# Mutating a nanobody at the surface of a Sphingobacterium acetyltransferase

The starting design is a 116-residue nanobody, modelled against a helix and an adjoining strand of a GCN5 family acetyltransferase from Sphingobacterium.

Target: MLQYLTDDQIKAKLRLGKSEEQWLGYVQEDDYIILKWLRIDREEDKSFSVVYFESFDEGNEDFMDIYAFSLVDPDKPFGVIHIFPGIVDALEFANFTYKASSHRYISAGMIQEEYRDYMER

Starting nanobody: QVQLVESGGGLVQPGGRLRLSCAASGFDFGGAALQWYRQSPGTERELVAAILGSGSLTDYGDSVKGRFTISRDNAKTTVYLEMNSLKPEDTATYYCSANPPESQYWGRGTQVTVSS

Co-folded model of the target and the binder:
């Protein structure tokens, strides 16, 4: 069952080095769909990354591993990476730039539940 | 080619004023989040000020609130830091950072020294 993190949980988990993710939606093109999502990680040097992904929708009921989907931009094989010294910097940037909501972050790995909900639409 | 070039640093007395500029080129400046950071030797880099969107959302480090003002001029593709009531603890290298949706860029820094 999908559970969104509270504001306090988001910050506490990031300080402990636990990654967070957020589904940002999709864009329908002529013959394909682009999925949009992001991840926030604590780096080894104690900075924080915001990584933005645009993936082709390559899943079905038997294959929902969004991490295995092909990224749209081959020049950015690890997504679009932004590095910030602080947690607040990273969260405000994600909200401003990618319209991330403070109420829709999930633990890393649970993004597959967002994809499942999208598939059932 | 992306460039971020800081200027306006220098030596100033306590209580003085400086205005830093960061001239940007090579990316979509209007869509970028812009920041000033600073770092003294032996310390971690810290946020000084951030300006998001067209300028309606700003944030400041606790130690500079009320003394520093960030602004942007999209026509000149430049971000500014007005520094008032300068203190010796403001001595640092000041870096601008630009974060358009597609990438992150850093300037090379400009030195500010506050000393009598």

Numbering runs sequentially along each chain, not by an antibody scheme. All structures and effects on binding are estimates from computation, and none has been measured.

On the target's helix, the binder's A33 (CDR1) rests against F93 and F96, and its L52 (CDR2) against E92 and F96, while its D59 lies near the like-charged E92. Framework residue Y37 meets the target's P85. CDR3 spans strand and helix: N99 hydrogen-bonds to the target's H82, P101 to Y98, E102 to K76 and Q104 to I83, the last three through backbone atoms.

Mutations always refer to the binder, and each candidate is built on the best design so far, the baseline.

## 1. A33F/L52N/G53P

A33 touches the target's F93 and F96, L52 touches E92 and F96, and G53 only grazes F96. Swap in A33F/L52N/G53P and the nanobody ends up a stronger predicted binder, becoming the baseline.

F33 additionally reaches the target's F84 and E92, N52 hydrogen-bonds to E92, and P53 settles against F96. A ring among phenylalanines and an amide beside a carboxylate are both plausible gains, but their shares cannot be separated.

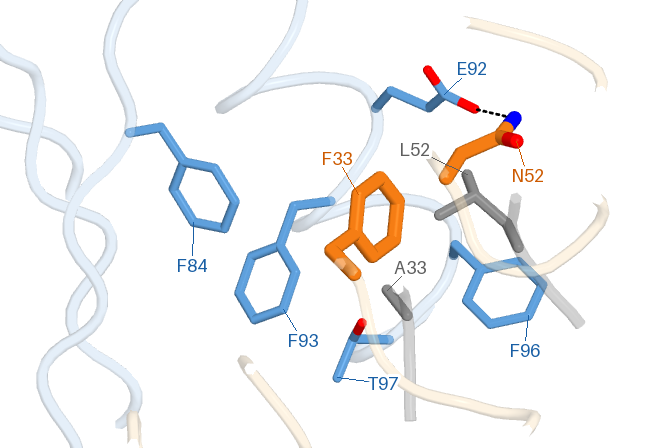
A33F and L52N near the target's F84, E92, F93 and F96, with old side chains gray, new ones orange and target residues blue. In every panel, a dashed line is a polar contact in that particular model; some don't hold up in repeat predictions, and the text doesn't count them.

## 2. G30S/G31L/N99S

In CDR1, G30 has no lasting contact and G31 brushes the target's F96. N99 bonds to the target's H82 and lies against F84 and F93. G30S/G31L/N99S yields a binder predicted to grip about as firmly as the baseline, which stays.

S30 remains free and L31 meets F96. S99 keeps the H82 bond but leaves both phenylalanines, and N52 loses its bond to E92. Gains and losses may cancel.

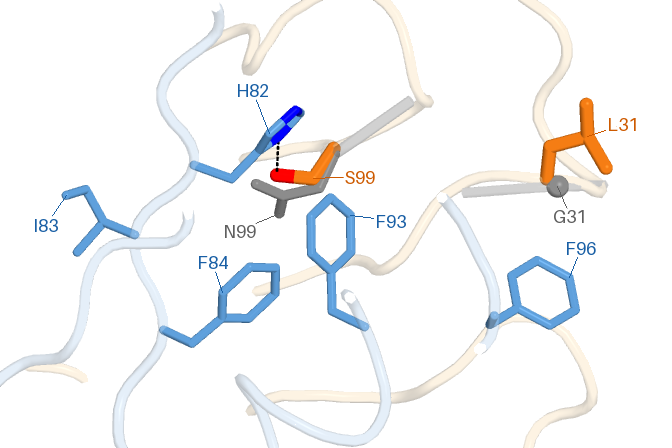
N99S and G31L near the target's H82, F84, F93 and F96.

## 3. F33Y

F33 sits among the target's F84, E92, F93 and F96. Relative to the baseline, F33Y is predicted to favor complex formation, and it is carried forward.

Tyrosine keeps those contacts and adds hydrogen bonds to the side chain and backbone of E92. As the hydroxyl is the only change, these bonds probably explain the gain in this setting.

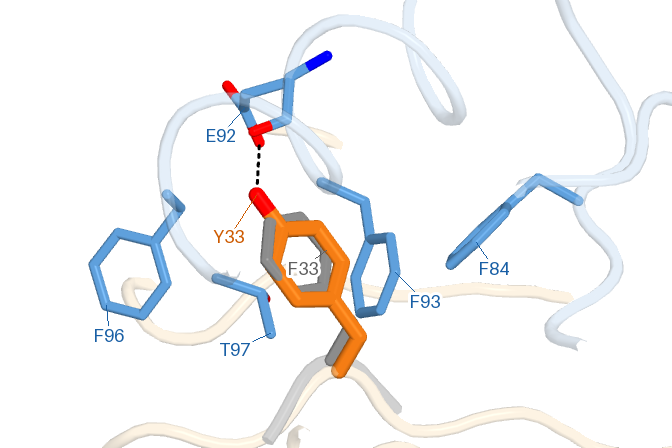
F33Y among the target's F84, E92, F93 and F96.

## 4. S56T/N99S/S103A

S56 in CDR2 has no stable contact, N99 engages the target's H82 and F93, and S103 in CDR3 skims K76, V80 and H82. The binder bearing S56T/N99S/S103A is predicted to engage the target less tightly than the baseline does.

The mutated positions keep their contacts. Elsewhere, the binder's Q35 loses a bond to the target's I83 backbone and L57 leaves D89, while Q104 gains an I83 backbone bond and contact with H82. The cost may be indirect.

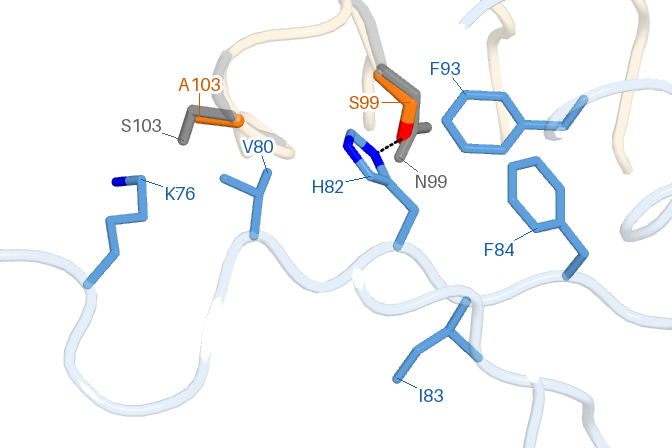
N99S and S103A near the target's K76, V80, H82 and F93.

## 5. N99S

Here N99, bonded to the target's H82 and touching F93, changes alone. With N99S swapped in, the nanobody ends up a weaker predicted binder.

Serine keeps both partners, but the bond from Q35 to the target's I83 again disappears. Asparagine may help hold this baseline against the strand, although serine was tolerated among the different mutations of candidate 2.

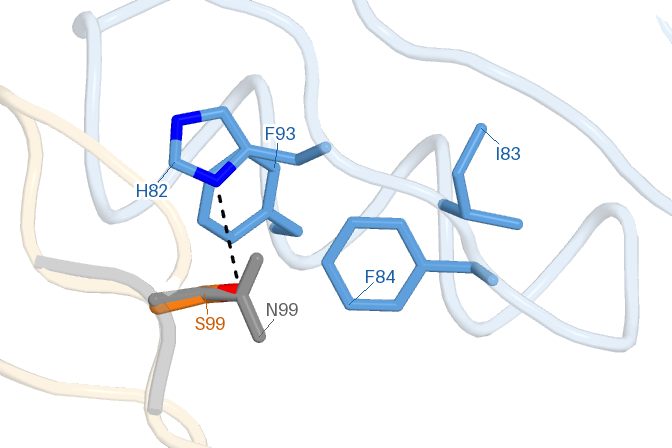
N99S beside the target's H82, I83, F84 and F93.

## 6. Y33F/E102Y

Y33 lies among the target's phenylalanines and bonds to E92, while E102 in CDR3 only skirts K76 and V80. Y33F/E102Y yields a binder expected to grip less firmly than the baseline.

F33 keeps the ring contacts without the hydrogen bonds. Y102 reaches the target's Y52 and Y98 and forms a backbone bond with Y98, while P101 loses its own. The new tyrosine may simply displace an existing interaction, but either mutation could carry the cost.

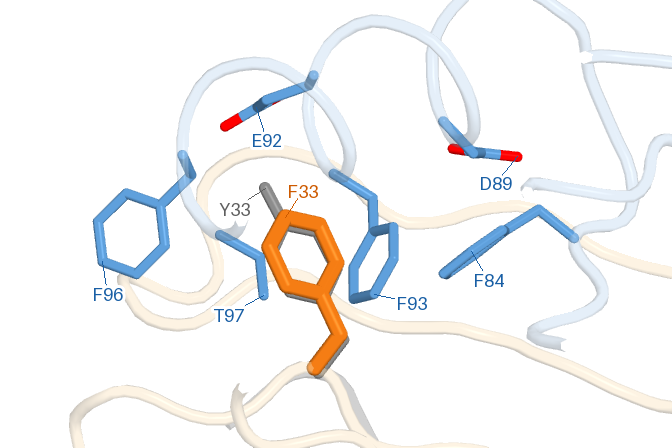
Y33F near the target's F84, E92, F93 and F96.

## 7. G31Y/P53I/P101A

G31 grazes the target's F96, P53 rests on it, and P101 touches T97 and bonds through the backbone to Y98. Relative to the baseline, G31Y/P53I/P101A is predicted to strongly disfavor complex formation.

No reliable placement emerges, so there are no new contacts to read. Replacing a glycine and two prolines could reshape all three binding loops.

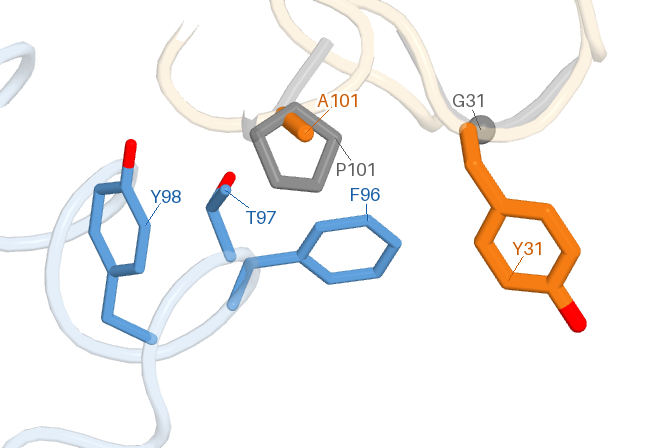
P101A and G31Y, laid onto the baseline's pose, near the target's F96, T97 and Y98.

## 8. Y33K/D59T

Y33 occupies the target's aromatic patch. D59, in CDR2, now touches the target's P85 and the like-charged D89. The binder bearing Y33K/D59T is predicted to engage far less tightly than the baseline does.

Its position is uncertain. Lysine might pair with the target's E92, but a flexible, charged chain is probably a poor substitute for a ring among phenylalanines. The effect of D59T is not isolated.

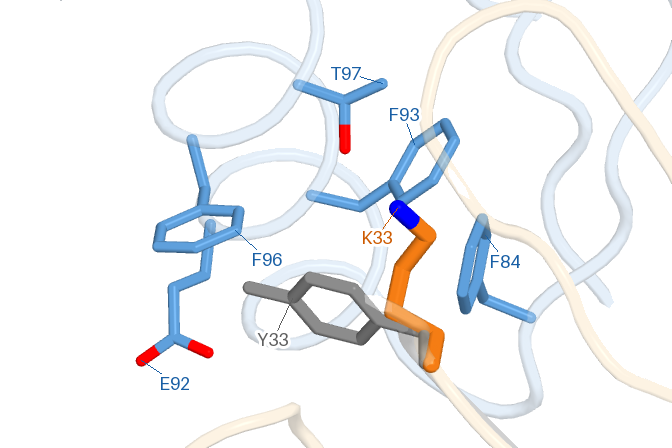
Y33K, laid onto the baseline's pose, among the target's F84, E92, F93 and F96.

## 9. N99E

N99 places a neutral amide against the target's H82 and F93. Swap in N99E and the result is a much weaker predicted binder.

The model cannot dock it convincingly. Glutamate is longer and charged, and likely costly to bury beside aromatic rings. The small, neutral serine did less harm as a single mutation.

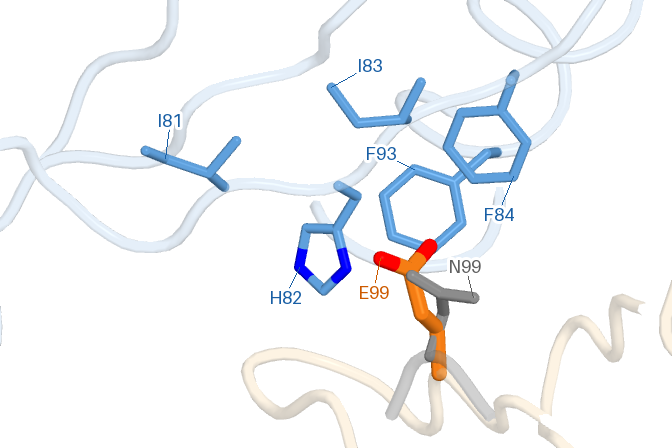
N99E, laid onto the baseline's pose, near the target's H82, F84 and F93.

## 10. G30S/P100D

G30 stays clear of the target, and P100 in CDR3 scarcely reaches its H82. G30S/P100D yields a binder expected to grip about as firmly as the baseline, and neither mutation is kept.

S30 finds no partner, while D100 only brushes the target's H82, F93, T97 and Y98. Both positions seem peripheral enough to accept polar side chains.

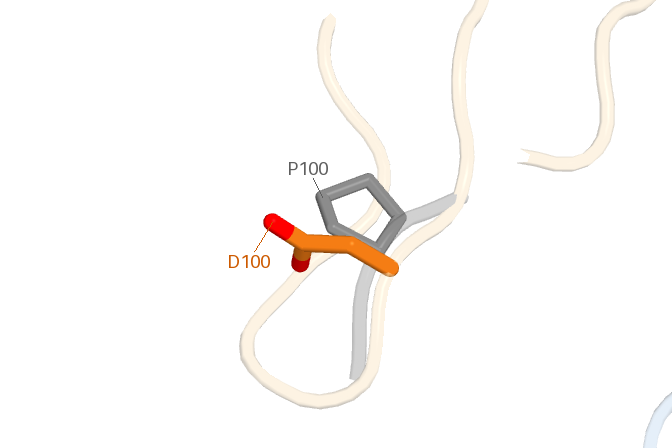
P100D, with no target residue close enough to be drawn.

## 11. Y33N/S103G

Y33 contacts the target's F84, E92, F93 and F96, whereas S103 lightly touches K76, V80 and H82. Relative to the baseline, Y33N/S103G strongly disfavors complex formation in the prediction.

No dependable arrangement is found. Asparagine can form hydrogen bonds but probably cannot fill the space a ring leaves, and glycine may also loosen CDR3.

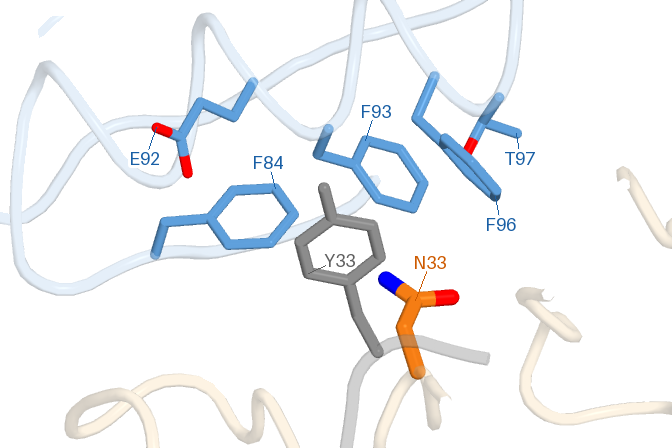
Y33N near the target's F84, E92, F93 and F96.

## 12. G31E/N52L

G31 lies at the edge of the target's F96, and N52 bonds to E92. The binder bearing G31E/N52L is computed to engage far less tightly than the baseline does.

The complex is too uncertain to inspect. Leucine, the starting residue, cannot make the side-chain bond, and E31 brings negative charge toward an already acidic helix. Either could contribute.

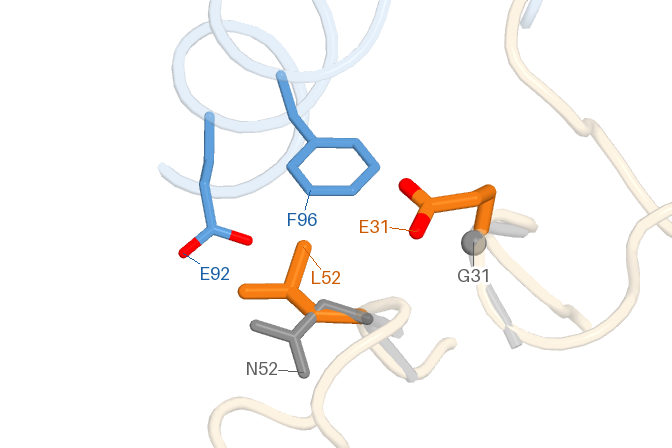
N52L and G31E, laid onto the baseline's pose, near the target's E92 and F96.

## 13. G31T/N99S/S103T

G31 and S103 make glancing contacts with the target's helix and strand respectively, and N99 bonds to its H82. With G31T/N99S/S103T swapped in, the predicted binding ends up much weaker.

No trustworthy pose results. The drop exceeds that for N99S alone, suggesting that one or both branched threonines add to it, perhaps by restricting loop shape.

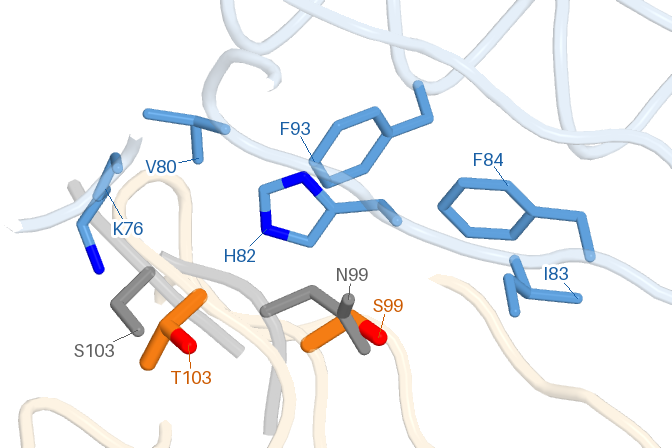
N99S and S103T near the target's K76, V80, H82 and F93.

## 14. G31P/Y33H/L57I

G31 brushes the target's F96, Y33 bonds to E92 from the aromatic patch, and L57 in CDR2 covers V88, D89 and E92. G31P/Y33H/L57I yields a binder predicted to grip less firmly than the baseline.

P31 meets F96, and H33 retains the phenylalanines and one E92 bond. I57 touches only E92, and N52 loses its bond, though N99 gains the target's F84. The smaller ring seems able to hold the site, while thinner coverage of the helix may explain the decline.

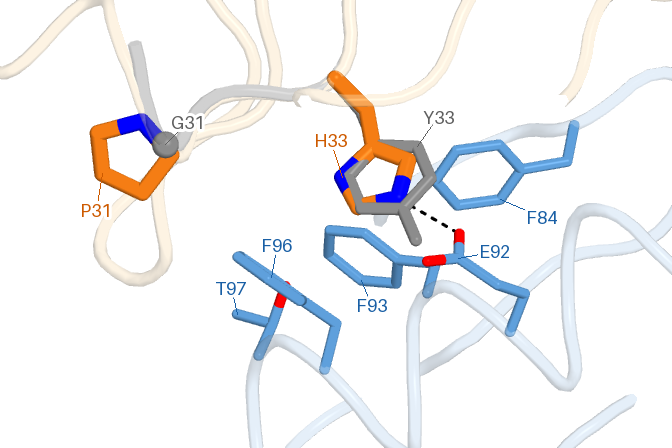
Y33H and G31P near the target's F84, E92, F93 and F96.

## 15. G31R/D59N

G31 skims the target's F96, and D59 touches P85 and D89, facing the latter with the same charge. Relative to the baseline, G31R/D59N is predicted to strongly disfavor complex formation.

The binder shifts. R31 finds no lasting partner, and N59 only grazes the target's D89 and E92. Y33 loses part of its hold on E92 and Q35 its bond to I83, while N52 reaches F96 and Q104 reaches H82. Any relief from charge repulsion is apparently outweighed.

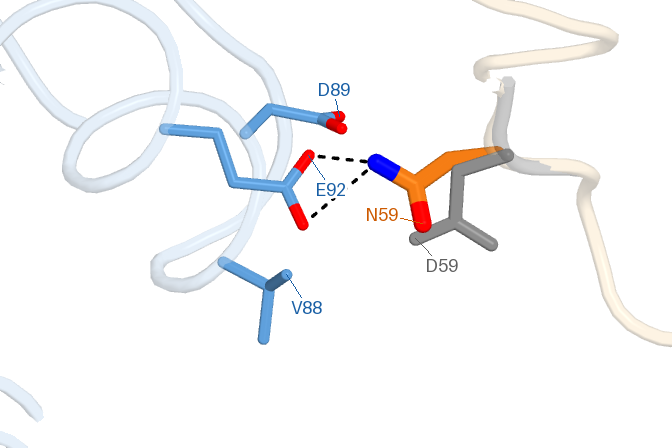
D59N near the target's V88, D89 and E92, with the old binder laid onto the new pose.

## 16. Y33F/N99S/P101K

Y33 bonds to the target's E92, N99 to H82, and P101, resting on T97, to Y98. The binder bearing Y33F/N99S/P101K is expected to engage far less tightly than the baseline does.

It has no convincing placement. Other candidates carrying F33 or S99 retain one, which casts suspicion on losing the rigid P101, or on the combination.

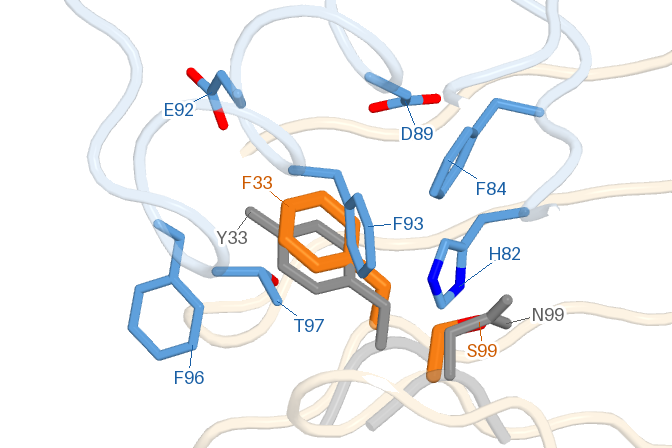
Y33F and N99S near the target's H82, F84, E92, F93 and F96.

## 17. A50N/L57I/E102W

A50 in CDR2 sits against the target's P85, L57 covers V88, D89 and E92, and E102 skirts K76 and V80. Swap in A50N/L57I/E102W and the nanobody ends up a far weaker predicted binder.

Its pose is unresolved. Asparagine may crowd P85 and tryptophan may disturb CDR3, but no mutation can be singled out.

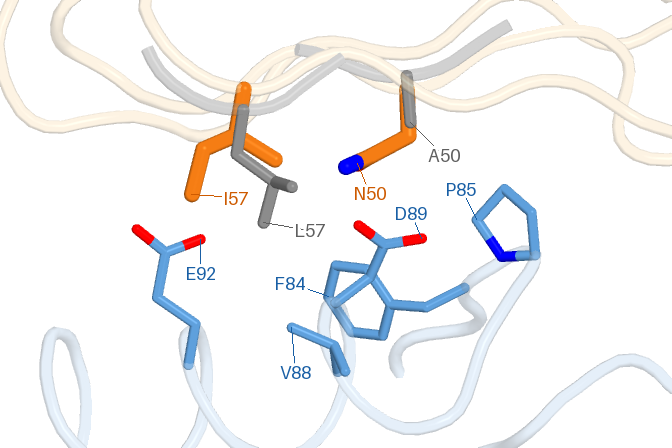
L57I and A50N near the target's P85, V88, D89 and E92.

## 18. Y33F/P100D

Y33 lies among the target's phenylalanines and bonds to E92, while P100 just reaches H82. Y33F/P100D yields a binder predicted to grip more firmly than the baseline, which it replaces.

F33 keeps the ring contacts without the bonds, and D100 only brushes the target's H82, F93, T97 and Y98. The contacts do not explain the gain. Since tyrosine beat phenylalanine in candidate 3 and P100D brought no benefit alongside G30S, the two positions may depend on each other.

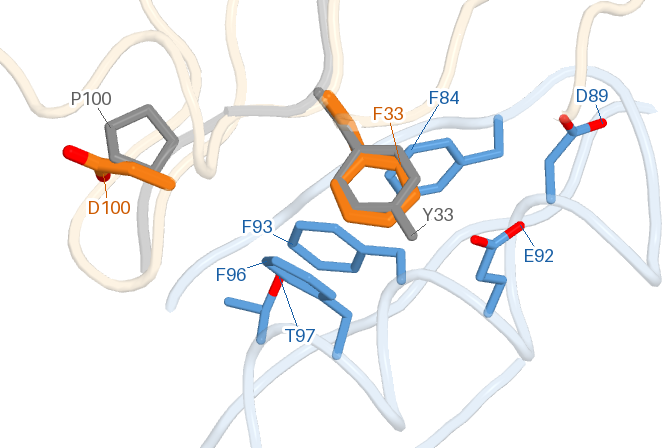
Y33F and P100D, with the target's F84, E92, F93 and F96.

## What the target asks of a binder

The best design overall is candidate 18, which differs from the start by A33F/L52N/G53P/P100D. Its interface is confidently modelled, and its predicted binding is far stronger than that of the starting nanobody.

Final nanobody: QVQLVESGGGLVQPGGRLRLSCAASGFDFGGAFLQWYRQSPGTERELVAAINPSGSLTDYGDSVKGRFTISRDNAKTTVYLEMNSLKPEDTATYYCSANDPESQYWGRGTQVTVSS

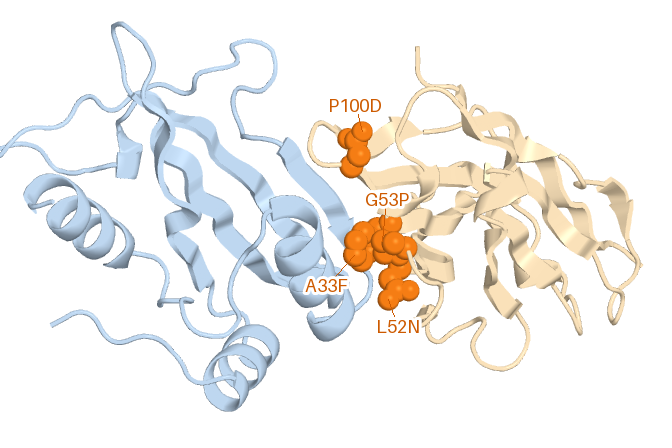
The final complex, with the target pale blue, the binder pale orange and side chains that differ from the start as orange spheres.

The predictions favor a six-membered aromatic ring at binder position 33, set among the target's F84, F93 and F96. Tyrosine is preferred alongside P100, but phenylalanine paired with D100 does best. Along the target's helix, they favor a hydrogen-bonding amide at 52 for E92, prolines at 53 and 101 against F96 and T97, and leucine at 57 over V88 and D89, although none of these was tested alone.

At the target's strand, single mutations support a compact, neutral asparagine at binder position 99 for H82. The binder's Q35 bonds to the I83 backbone, and its L47, A50 and D59 surround the target's P85. D59 persists despite the nearby like charge.

The predictions argue against glutamate at 99 and, less strongly, serine. With the caveat that other mutations accompanied them, they also disfavor lysine or asparagine at 33, replacing P101, large aromatics at 102, and most replacements for G31, where only leucine appeared without a net loss.